Shaping an antibody against a loop site on acylphosphatase

A site that combines a bulky tryptophan, a charged arginine and a glycine-rich loop poses a mixed chemical problem: a binder must cover nonpolar surface while finding partners for a positive charge and exposed backbone. Here the site belongs to acylphosphatase from Bifidobacterium, and the binder is an antibody Fv.

Target sequence: MMSDEIIRVHAVVTGMVQGVGFRYFVVMKTRSIGGLSGWVRNRYDGSVEVEAQGPRGSVAQLISALKVGPRWSQVEHVQVREIPTEGDDGAGMGDGAGSKRGFRAGGGSRRAAEQADSFRVYPDA

Starting design: VH: QVQLVQSGAEVKKPGASVKVSCKAFGYTFTGHQIHWVRQAPGQGLEWVGWIYPGNGRTKYAQKFQGRVTMTRDTSISTAYMELSRLRSDDTAVYYCARIVQIGEYFALDVWGQGTMVTVSS VL: DIQMTQSPSSVSASVGDRVTIACRASQDISKYLNWYQQRPGKAPQLLIYAASILQSGVPSRFSGSGSGTDFTLTINSLQPEDFATYYCQQEYPSLHTFGGGTKLEIK

Structure prediction before any mutation:
């Protein structure tokens, strides 16, 4: 089994990926996998952008799902980069309707643990 | 209320082009695909293609590939379908319709009134 | 491409009758099937989505059933406004394929 190390990734999905239920697909997939936090949004350039944090195995499952996409999509490419985790050590506050009331955002020296299954849809950017 | 209003009837000669408009009201135009469906007199419904106004991406039925162009102007919430090199069997009513997503399901929940395009010599 | 076959192509019935219209897909489409009603001279209107779920405002005399390849639309106790053409449409995959239609005529 792969390590249970917590990682965070940034993914950009290109292709016929907007207006095809992709963001709904990501939210439902993260709920099915479990243990993931992060967000998904449409970009003005036509891509779908995802940040996801959780156990390495769970993140890998999500990335595999992004490469397939929902039935109406045609995924051409998924660009993935590992980025610093968020929470107690790298504090950012989750944003958006329906997120759990978060932990207090620390200044640059502390992080609050991002809660599992707190995956959000952000406004377009 | 959600509404799609199409441009008026057109009469064209073979070989010409026609551009039909579809103006959207009462919802976020950029958030829903607009589909185009045509119906020849006495015939059934035939899917032509879709456009996603948020990014301008399109998909066309293979039958129309190379002859149809779908565009939009987000500043006036209007989608367009242009069909070129018209022939008599392109005579039909052309509908625009909005896609809606309900969970994992999709349906054409709001239709325009239709635009009759008549192609005759 | 997924082919959608409707039967019958037309049916004659009287007000108050029960009518069943069939739609068959050339391959398994799960519940990704919609029904539309088109009255003469009018645009189609969404009647049922997800094979069996009535669109808001649709009378309860309409019902849909089926999954996979075989689907039915049933109209119980026909009313005068129900004489129209009915189309099924698959939404799996993203290419929308319509059935040929079933014209429901007054006997």
């Amino acid at each position: 089994m792969m390590s249970d190390e917590i990682i965070r990734v940034h993914a950009v999905v290109t292709g016929m990926v907007q207006g095809v239920g992709f963001r709904y697909f990501v939210v439902m997939k993260t709920r099915s996998i479990g243990g993931l936090s992060g967000w998904v949004r449409n970009r003005y350039d036509g891509s779908v952008e995802v940040e996801a944090q959780g156990p390495r195995g769970s993140v890998a499952q999500l990335i595999s799902a992004l490469k397939v996409g929902p039935r109406w999509s045609q995924v051409e490419h998924v660009q993935v980069r590992e980025i610093p985790t968020e929470g107690d050590d790298g504090a950012g506050m989750g944003d958006g309707a329906g997120s759990k009331r978060g932990f207090r955002a620390g200044g640059g020296s502390r992080r609050a643990a991002e809660q599992a299954d707190s995956f959000r849809v952000y406004p377009d950017a | 209320q959600v509404q799609l209003v199409q441009s008026g009837a057109e009469v064209k000669k073979p070989g010409a082009s026609v551009k039909v408009s579809c103006k959207a009201f009462g919802y976020t135009f950029t958030g829903h695909q607009i589909h185009w469906v045509r119906q020849a007199p006495g015939q059934g419904l035939e899917w032509v293609g879709w456009i996603y106004p948020g990014n301008g991406r399109t998909k066309y039925a293979q039958k129309f590939q190379g002859r149809v162009t779908m565009t939009r102007d987000t500043s006036i919430s209007t989608a367009y379908m242009e069909l070129s090199r018209l022939r008599s069997d392109d005579t039909a009513v052309y509908y625009c319709a909005r896609i809606v997503q309900i969970g994992e399901y999709f349906a054409l929940d709001v239709w325009g009134q239709g635009t009759m395009v008549t192609v005759s010599s | 491409d997924i082919q959608m076959t409707q039967s019958p192509s037309s049916v004659s019935a009287s007000v108050g009758d029960r009518v069943t219209i069939a739609c068959r897909a050339s391959q398994d489409i799960s519940k990704y099937l919609n029904w539309y009603q088109q009255r003469p001279g009018k645009a189609p209107q969404l009647l049922i989505y997800a094979a069996s779920i009535l669109q808001s405002g649709v009378p309860s005399r309409f019902s849909g059933s089926g999954s996979g390849t075989d689907f039915t639309l049933t109209i119980n106790s026909l009313q005068p406004e129900d004489f129209a053409t009915y189309y099924c449409q698959q939404e799996y995959p993203s290419l929308h394929t319509f059935g040929g239609g079933t014209k429901l005529e007054i006997k």

All structures and effects on binding described here are computed, and none is measured. Numbering runs sequentially along each chain. Antibody residues are marked heavy or light, and unmarked residues belong to the target.

At the start, heavy CDR2 lies along Gly15 to Gly19, while heavy CDR3 and the light chain gather around Arg71 and Trp72. Each mutant is made from the best design so far and compared with it.

1. Heavy G103K/F106W makes predicted affinity fall sharply. Originally, heavy Gly103 grazes Tyr24 and heavy Phe106 rests against Val20 and Trp72. The mutant cannot be placed reliably on the target. Both replacements add bulk, so crowding is plausible, but neither can be blamed alone.

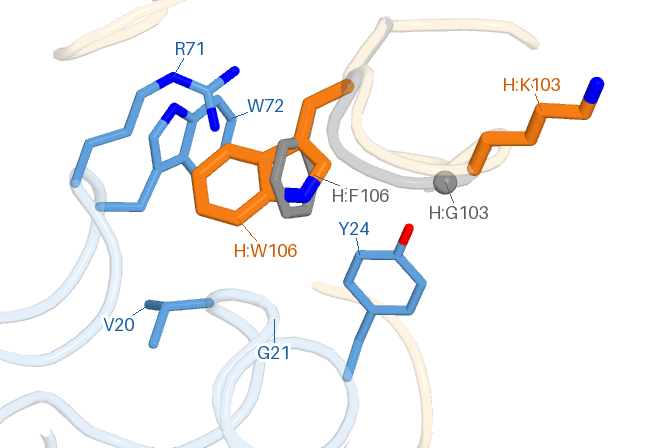
Heavy G103K/F106W is laid onto the earlier pose near Val20, Tyr24 and Trp72, with old side chains gray, new ones orange and target residues blue. Throughout, dashed lines are the polar contacts of just the one model drawn; the text counts only contacts that most of the models share.

2. With heavy N55S/R57Q, predicted affinity rises greatly, and both mutations are carried forward. Heavy Asn55 hydrogen-bonds to Gln18, which the serine hardly reaches. Heavy Gln57 keeps the arginine's contact with Met16 but, in this model, lacks its hydrogen bond to the Gly15 backbone. Lost bonds do not explain a gain, though shedding a long, charged side chain may lower the cost of burying this edge.

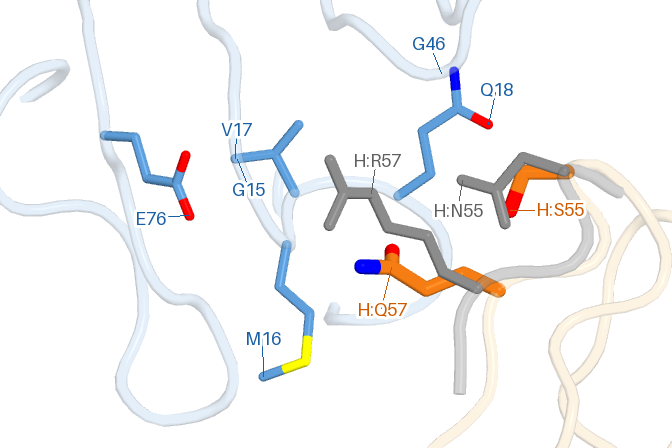
Heavy N55S/R57Q is shown with Gly15, Met16 and Gln18.

3. Pairing heavy F106S with light E91M brings a large decrease in predicted affinity. Light Glu91 forms a salt bridge with Arg71, and methionine has no charge to offer it. Serine, meanwhile, removes the ring that covers Val20 and Trp72. No dependable complex emerges, and either loss could be responsible.

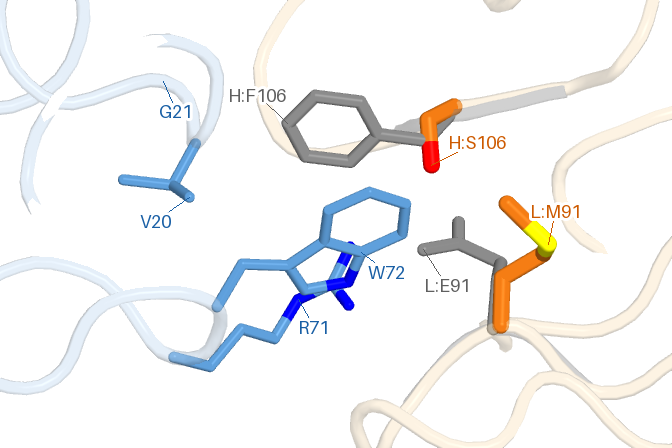
Heavy F106S and light E91M are overlaid on the earlier pose beside Val20, Arg71 and Trp72.

4. Predicted affinity falls steeply for heavy Q33N/F106L. Heavy Gln33 hydrogen-bonds to the Gly19 backbone and, like heavy Phe106, touches Trp72. Shrinking both side chains may loosen the fit around the tryptophan, although the mutant's placement is too uncertain to show this.

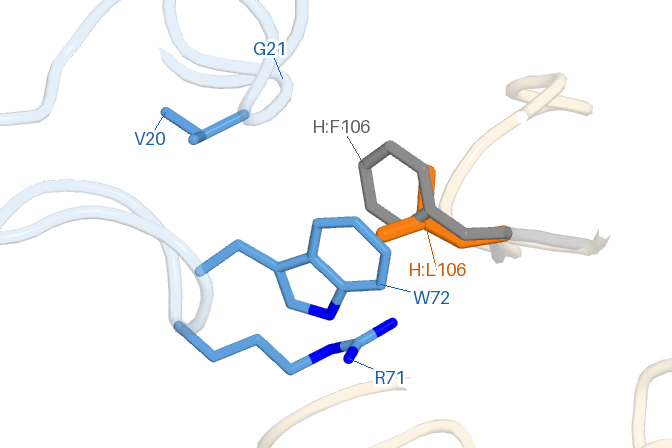
Heavy F106L is superimposed on the earlier pose near Val20 and Trp72.

5. Heavy Q33N alone also decreases predicted affinity greatly. Asparagine retains the amide but is one methylene shorter, and the mutant has no well-defined binding position. In this background, glutamine's length may be what lets one residue reach both Gly19 and Trp72.

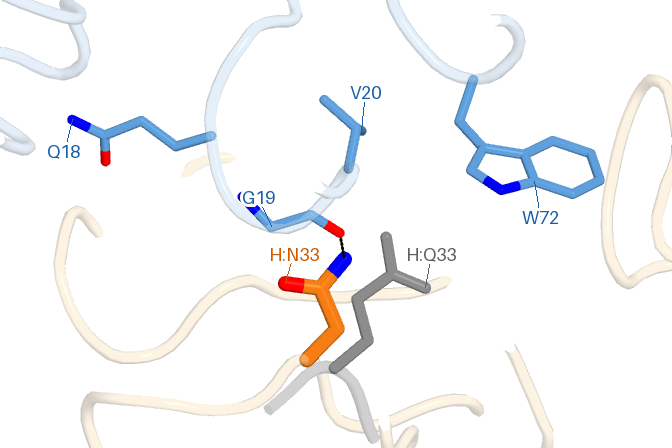
Heavy Q33N appears with Gly19 and Trp72.

6. Heavy Y52H with light P93H leaves predicted affinity about the same, and neither is kept. Heavy His52 lies against Gln18 and Gly19 as the tyrosine does. A hydrogen bond to Asn42 disappears, while heavy Ser55 gains contact with Gln18. Light position 93 only skims Trp72 with either residue. A smaller ring thus seems able to do much of the tyrosine's work.

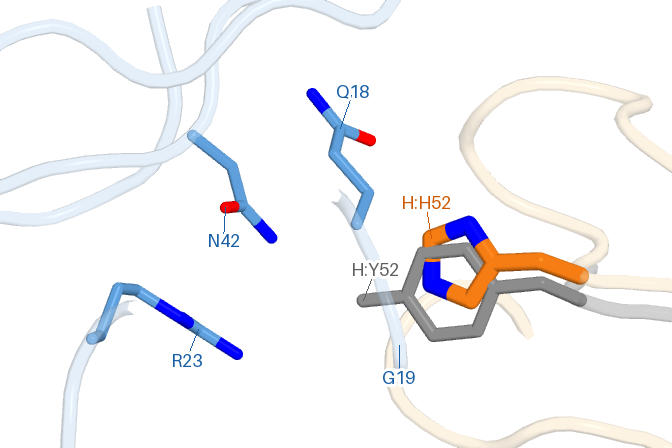
Heavy Y52H is drawn beside Gln18, Gly19 and Asn42.

7. Heavy S55Y produces a large fall in predicted affinity. The serine makes only glancing contact with Gln18, yet the tyrosine mutant yields no trustworthy complex. A faint contact need not mean spare room, and the ring may simply be too large here.

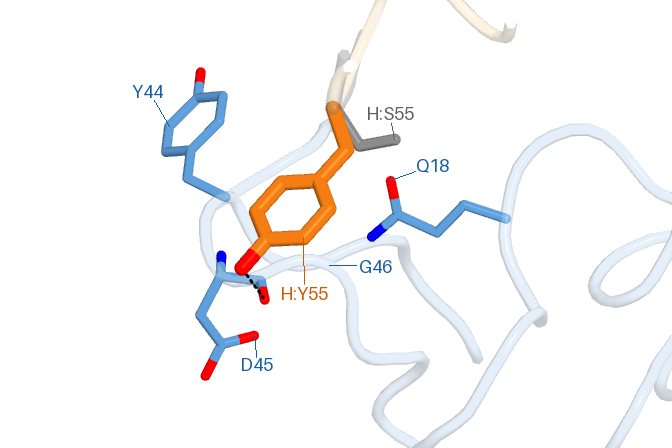
Heavy S55Y is shown near Gln18, Tyr44 and Gly46.

8. For heavy W50R/F106H, predicted affinity decreases sharply. Heavy Trp50 lies against Met16, and heavy Phe106 against Val20 and Trp72. The new contacts cannot be assigned, but both mutations put more polar groups opposite nonpolar surface, where giving up water is probably poorly repaid.

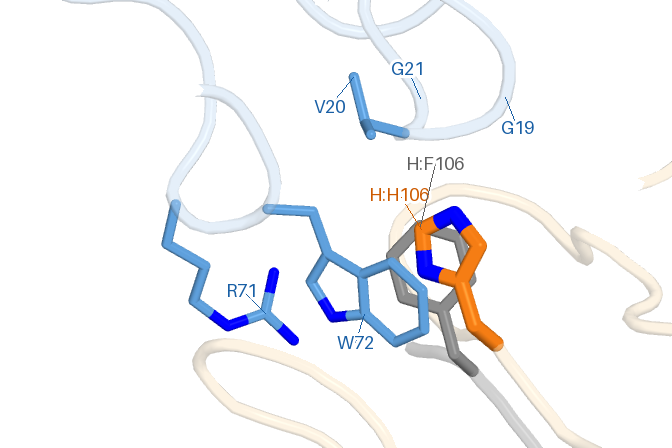
Heavy F106H appears with Val20, Arg71 and Trp72.

9. Predicted affinity falls a long way with heavy Q57V. The glutamine leans on Met16, so a hydrophobic replacement might seem suitable, but the mutant has no reliable placement. Valine branches close to the backbone and has no polar tip, so it may lack the shape or hydrogen bonding that this position needs.

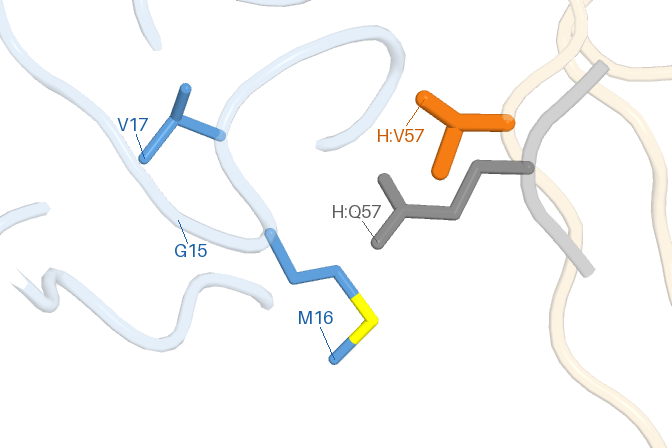
Heavy Q57V is drawn with Gly15, Met16 and Val17.

10. Light P93T increases predicted affinity and joins heavy N55S/R57Q in the best design so far. Proline and threonine each merely brush Trp72, so direct contacts do not explain the gain. Releasing proline's backbone constraint may help light CDR3 settle around the target.

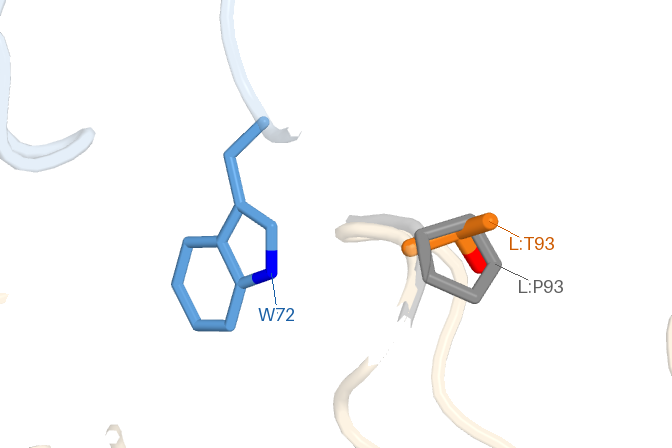
Light P93T is shown beside Trp72.

11. With light Y32K/S94R, predicted affinity falls sharply. Light Arg94 keeps the serine's contact with Trp72, reaches Met16, and adds hydrogen bonds to Gln74 and the Trp72 backbone. Light Tyr92 also gains contact with Arg71. However, light Lys32 puts a positive charge against Arg71 in place of a neutral ring, heavy Glu104 loses its backbone hydrogen bond to that arginine, and heavy Lys59 leaves Met16. Repulsion and these losses plausibly outweigh the added contacts.

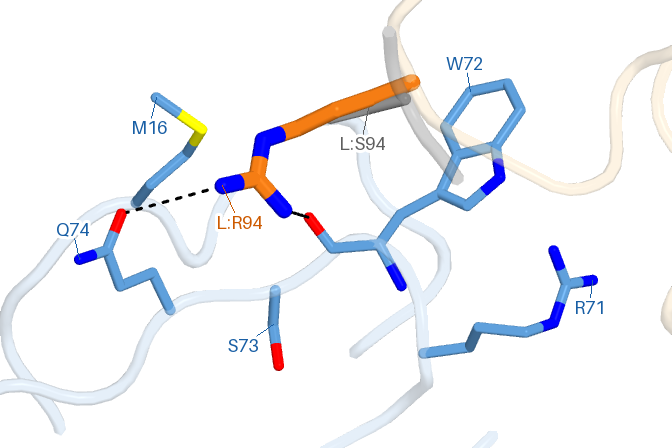
Light S94R appears with Met16, Trp72 and Gln74.

12. A large decrease in predicted affinity follows heavy F106Y with light Y32R. Heavy Tyr106 stays on Trp72 and hydrogen-bonds to the Gly21 backbone but gives up Val20. Light Arg32 trades packing against Arg71 for a nearby like charge. Despite some new packing elsewhere, heavy Glu104 and light Glu91 lose backbone hydrogen bonds to Arg71, and heavy Gln33 slips off Trp72. Repulsion is again a suspect, though it is not tested alone.

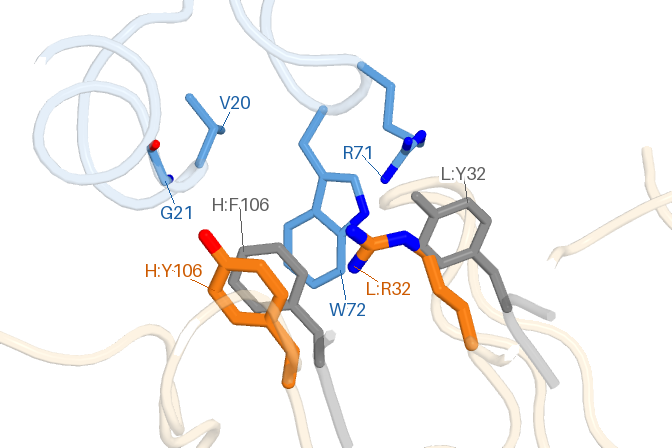
Heavy F106Y and light Y32R are drawn with Val20, Gly21, Arg71 and Trp72.

13. Heavy F106T makes predicted affinity fall steeply, and no convincing complex is found. This mutant isolates the position, showing that replacing the phenylalanine can be enough to cause such a loss. Threonine is probably too small and polar to span Val20 and Trp72.

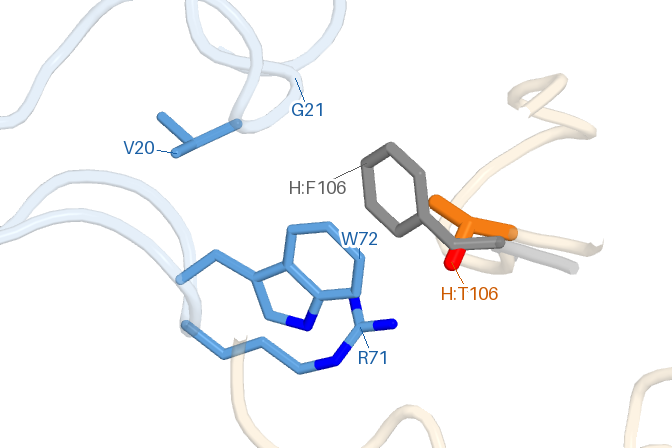
Heavy F106T is shown near Val20 and Trp72.

14. Predicted affinity holds roughly steady with heavy Q33N/Q57N, and the pair is not adopted. Heavy Asn33 keeps the Gly19 backbone bond but rests on Gly19 instead of Trp72. Heavy Gln57 bonds to the Gly15 backbone in the best design so far, whereas heavy Asn57 bonds to the Gln18 backbone and touches Met16. Heavy Trp50 loses Met16, while heavy Ser55 gains Gln18 and heavy Gln101 gains Tyr24. This rearrangement may offset the cost of heavy Q33N seen in mutant 5, although light Thr93 is now present too.

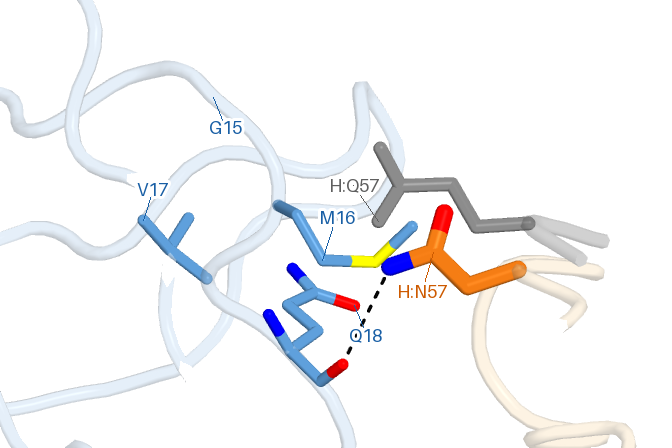
Heavy Q57N appears beside Gly15, Met16 and Gln18.

15. Heavy K59E decreases predicted affinity greatly. The lysine lies against Met16, presumably through its long hydrocarbon stem. Glutamate shortens that stem and reverses the charge, and without a reliable model of the complex these effects cannot be separated.

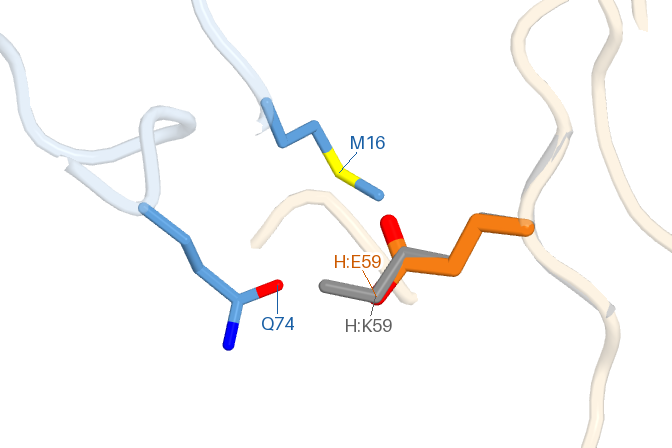
Heavy K59E is laid onto the earlier pose near Met16 and Gln74.

16. When heavy S55N accompanies light H96L, predicted affinity rises, and both are retained. Heavy Asn55 restores the starting hydrogen bond to Gln18. Light Leu96 touches Trp72 as the histidine does, but with a wholly nonpolar side chain. Either could supply the gain. The asparagine's return suggests, without proving, that heavy R57Q drives the rise in mutant 2.

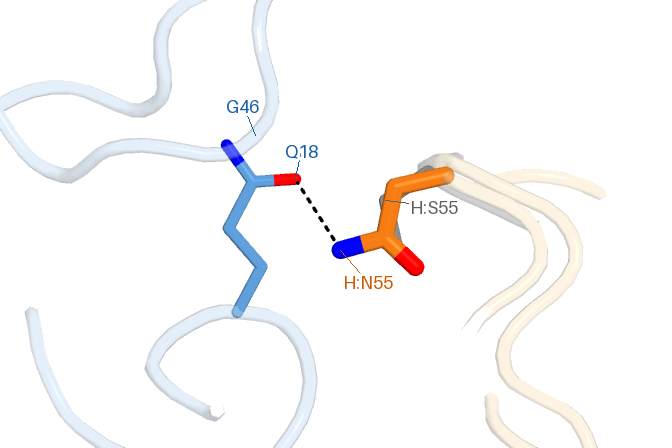
Heavy S55N is drawn with Gln18 and Gly46.

17. Heavy Q101L with light E91D gives a large fall in predicted affinity. Heavy position 101 remains at the fringe of Gly21 and Tyr24. Light Asp91 preserves the salt bridge with Arg71 and the backbone hydrogen bonds to Arg71 and Trp72. The contacts leave this result unexplained, though the shorter acid might hold them with more strain.

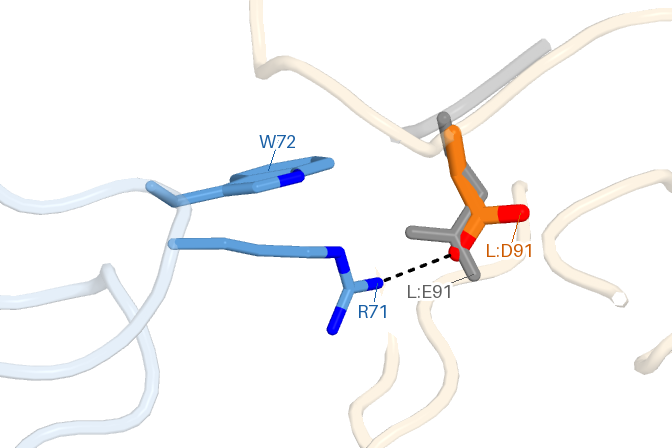
Light E91D is shown with Arg71 and Trp72.

The best design overall is mutant 16, which differs from the start by heavy R57Q and light P93T/H96L. Its predicted affinity is far higher than that of the start, and its interface is modelled with confidence.

Final design: VH: QVQLVQSGAEVKKPGASVKVSCKAFGYTFTGHQIHWVRQAPGQGLEWVGWIYPGNGQTKYAQKFQGRVTMTRDTSISTAYMELSRLRSDDTAVYYCARIVQIGEYFALDVWGQGTMVTVSS VL: DIQMTQSPSSVSASVGDRVTIACRASQDISKYLNWYQQRPGKAPQLLIYAASILQSGVPSRFSGSGSGTDFTLTINSLQPEDFATYYCQQEYTSLLTFGGGTKLEIK

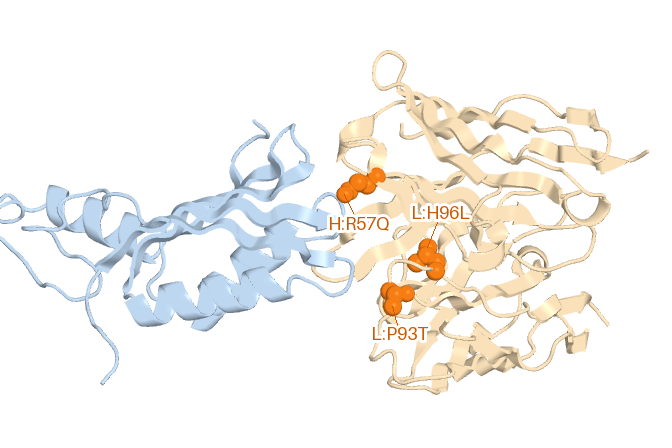
The final complex shows the target in pale blue and the antibody in pale orange, with side chains that differ from the start as orange spheres.

The predictions favor a snug, largely nonpolar enclosure for Trp72. Phenylalanine at heavy 106 spans Val20 and Trp72, supported at the tryptophan by heavy Ile99, light Ser94 and light Leu96, and every mutant that replaces it fares much worse. Nearby, threonine is preferred to proline at light 93. Arg71 appears best served by glutamate at light 91, a neutral aromatic ring at light 32, and backbone hydrogen bonds from heavy Glu104 and light Tyr92, though the evidence for light 32, 91 and 96 comes only from paired mutations.

Along the glycine-rich stretch, the models favor neutral amides: heavy Gln33 for the Gly19 backbone, heavy Asn55 for Gln18 and heavy Gln57 for the Gly15 backbone. A ring at heavy 52 covers Gln18 and Gly19, while heavy Trp50 and heavy Lys59 lie against Met16. The predictions argue against positive charge beside Arg71, a bulky ring at heavy 55, valine at heavy 57 and glutamate at heavy 59. Even shortening a contact residue by one methylene can cost much predicted affinity unless its neighbors compensate.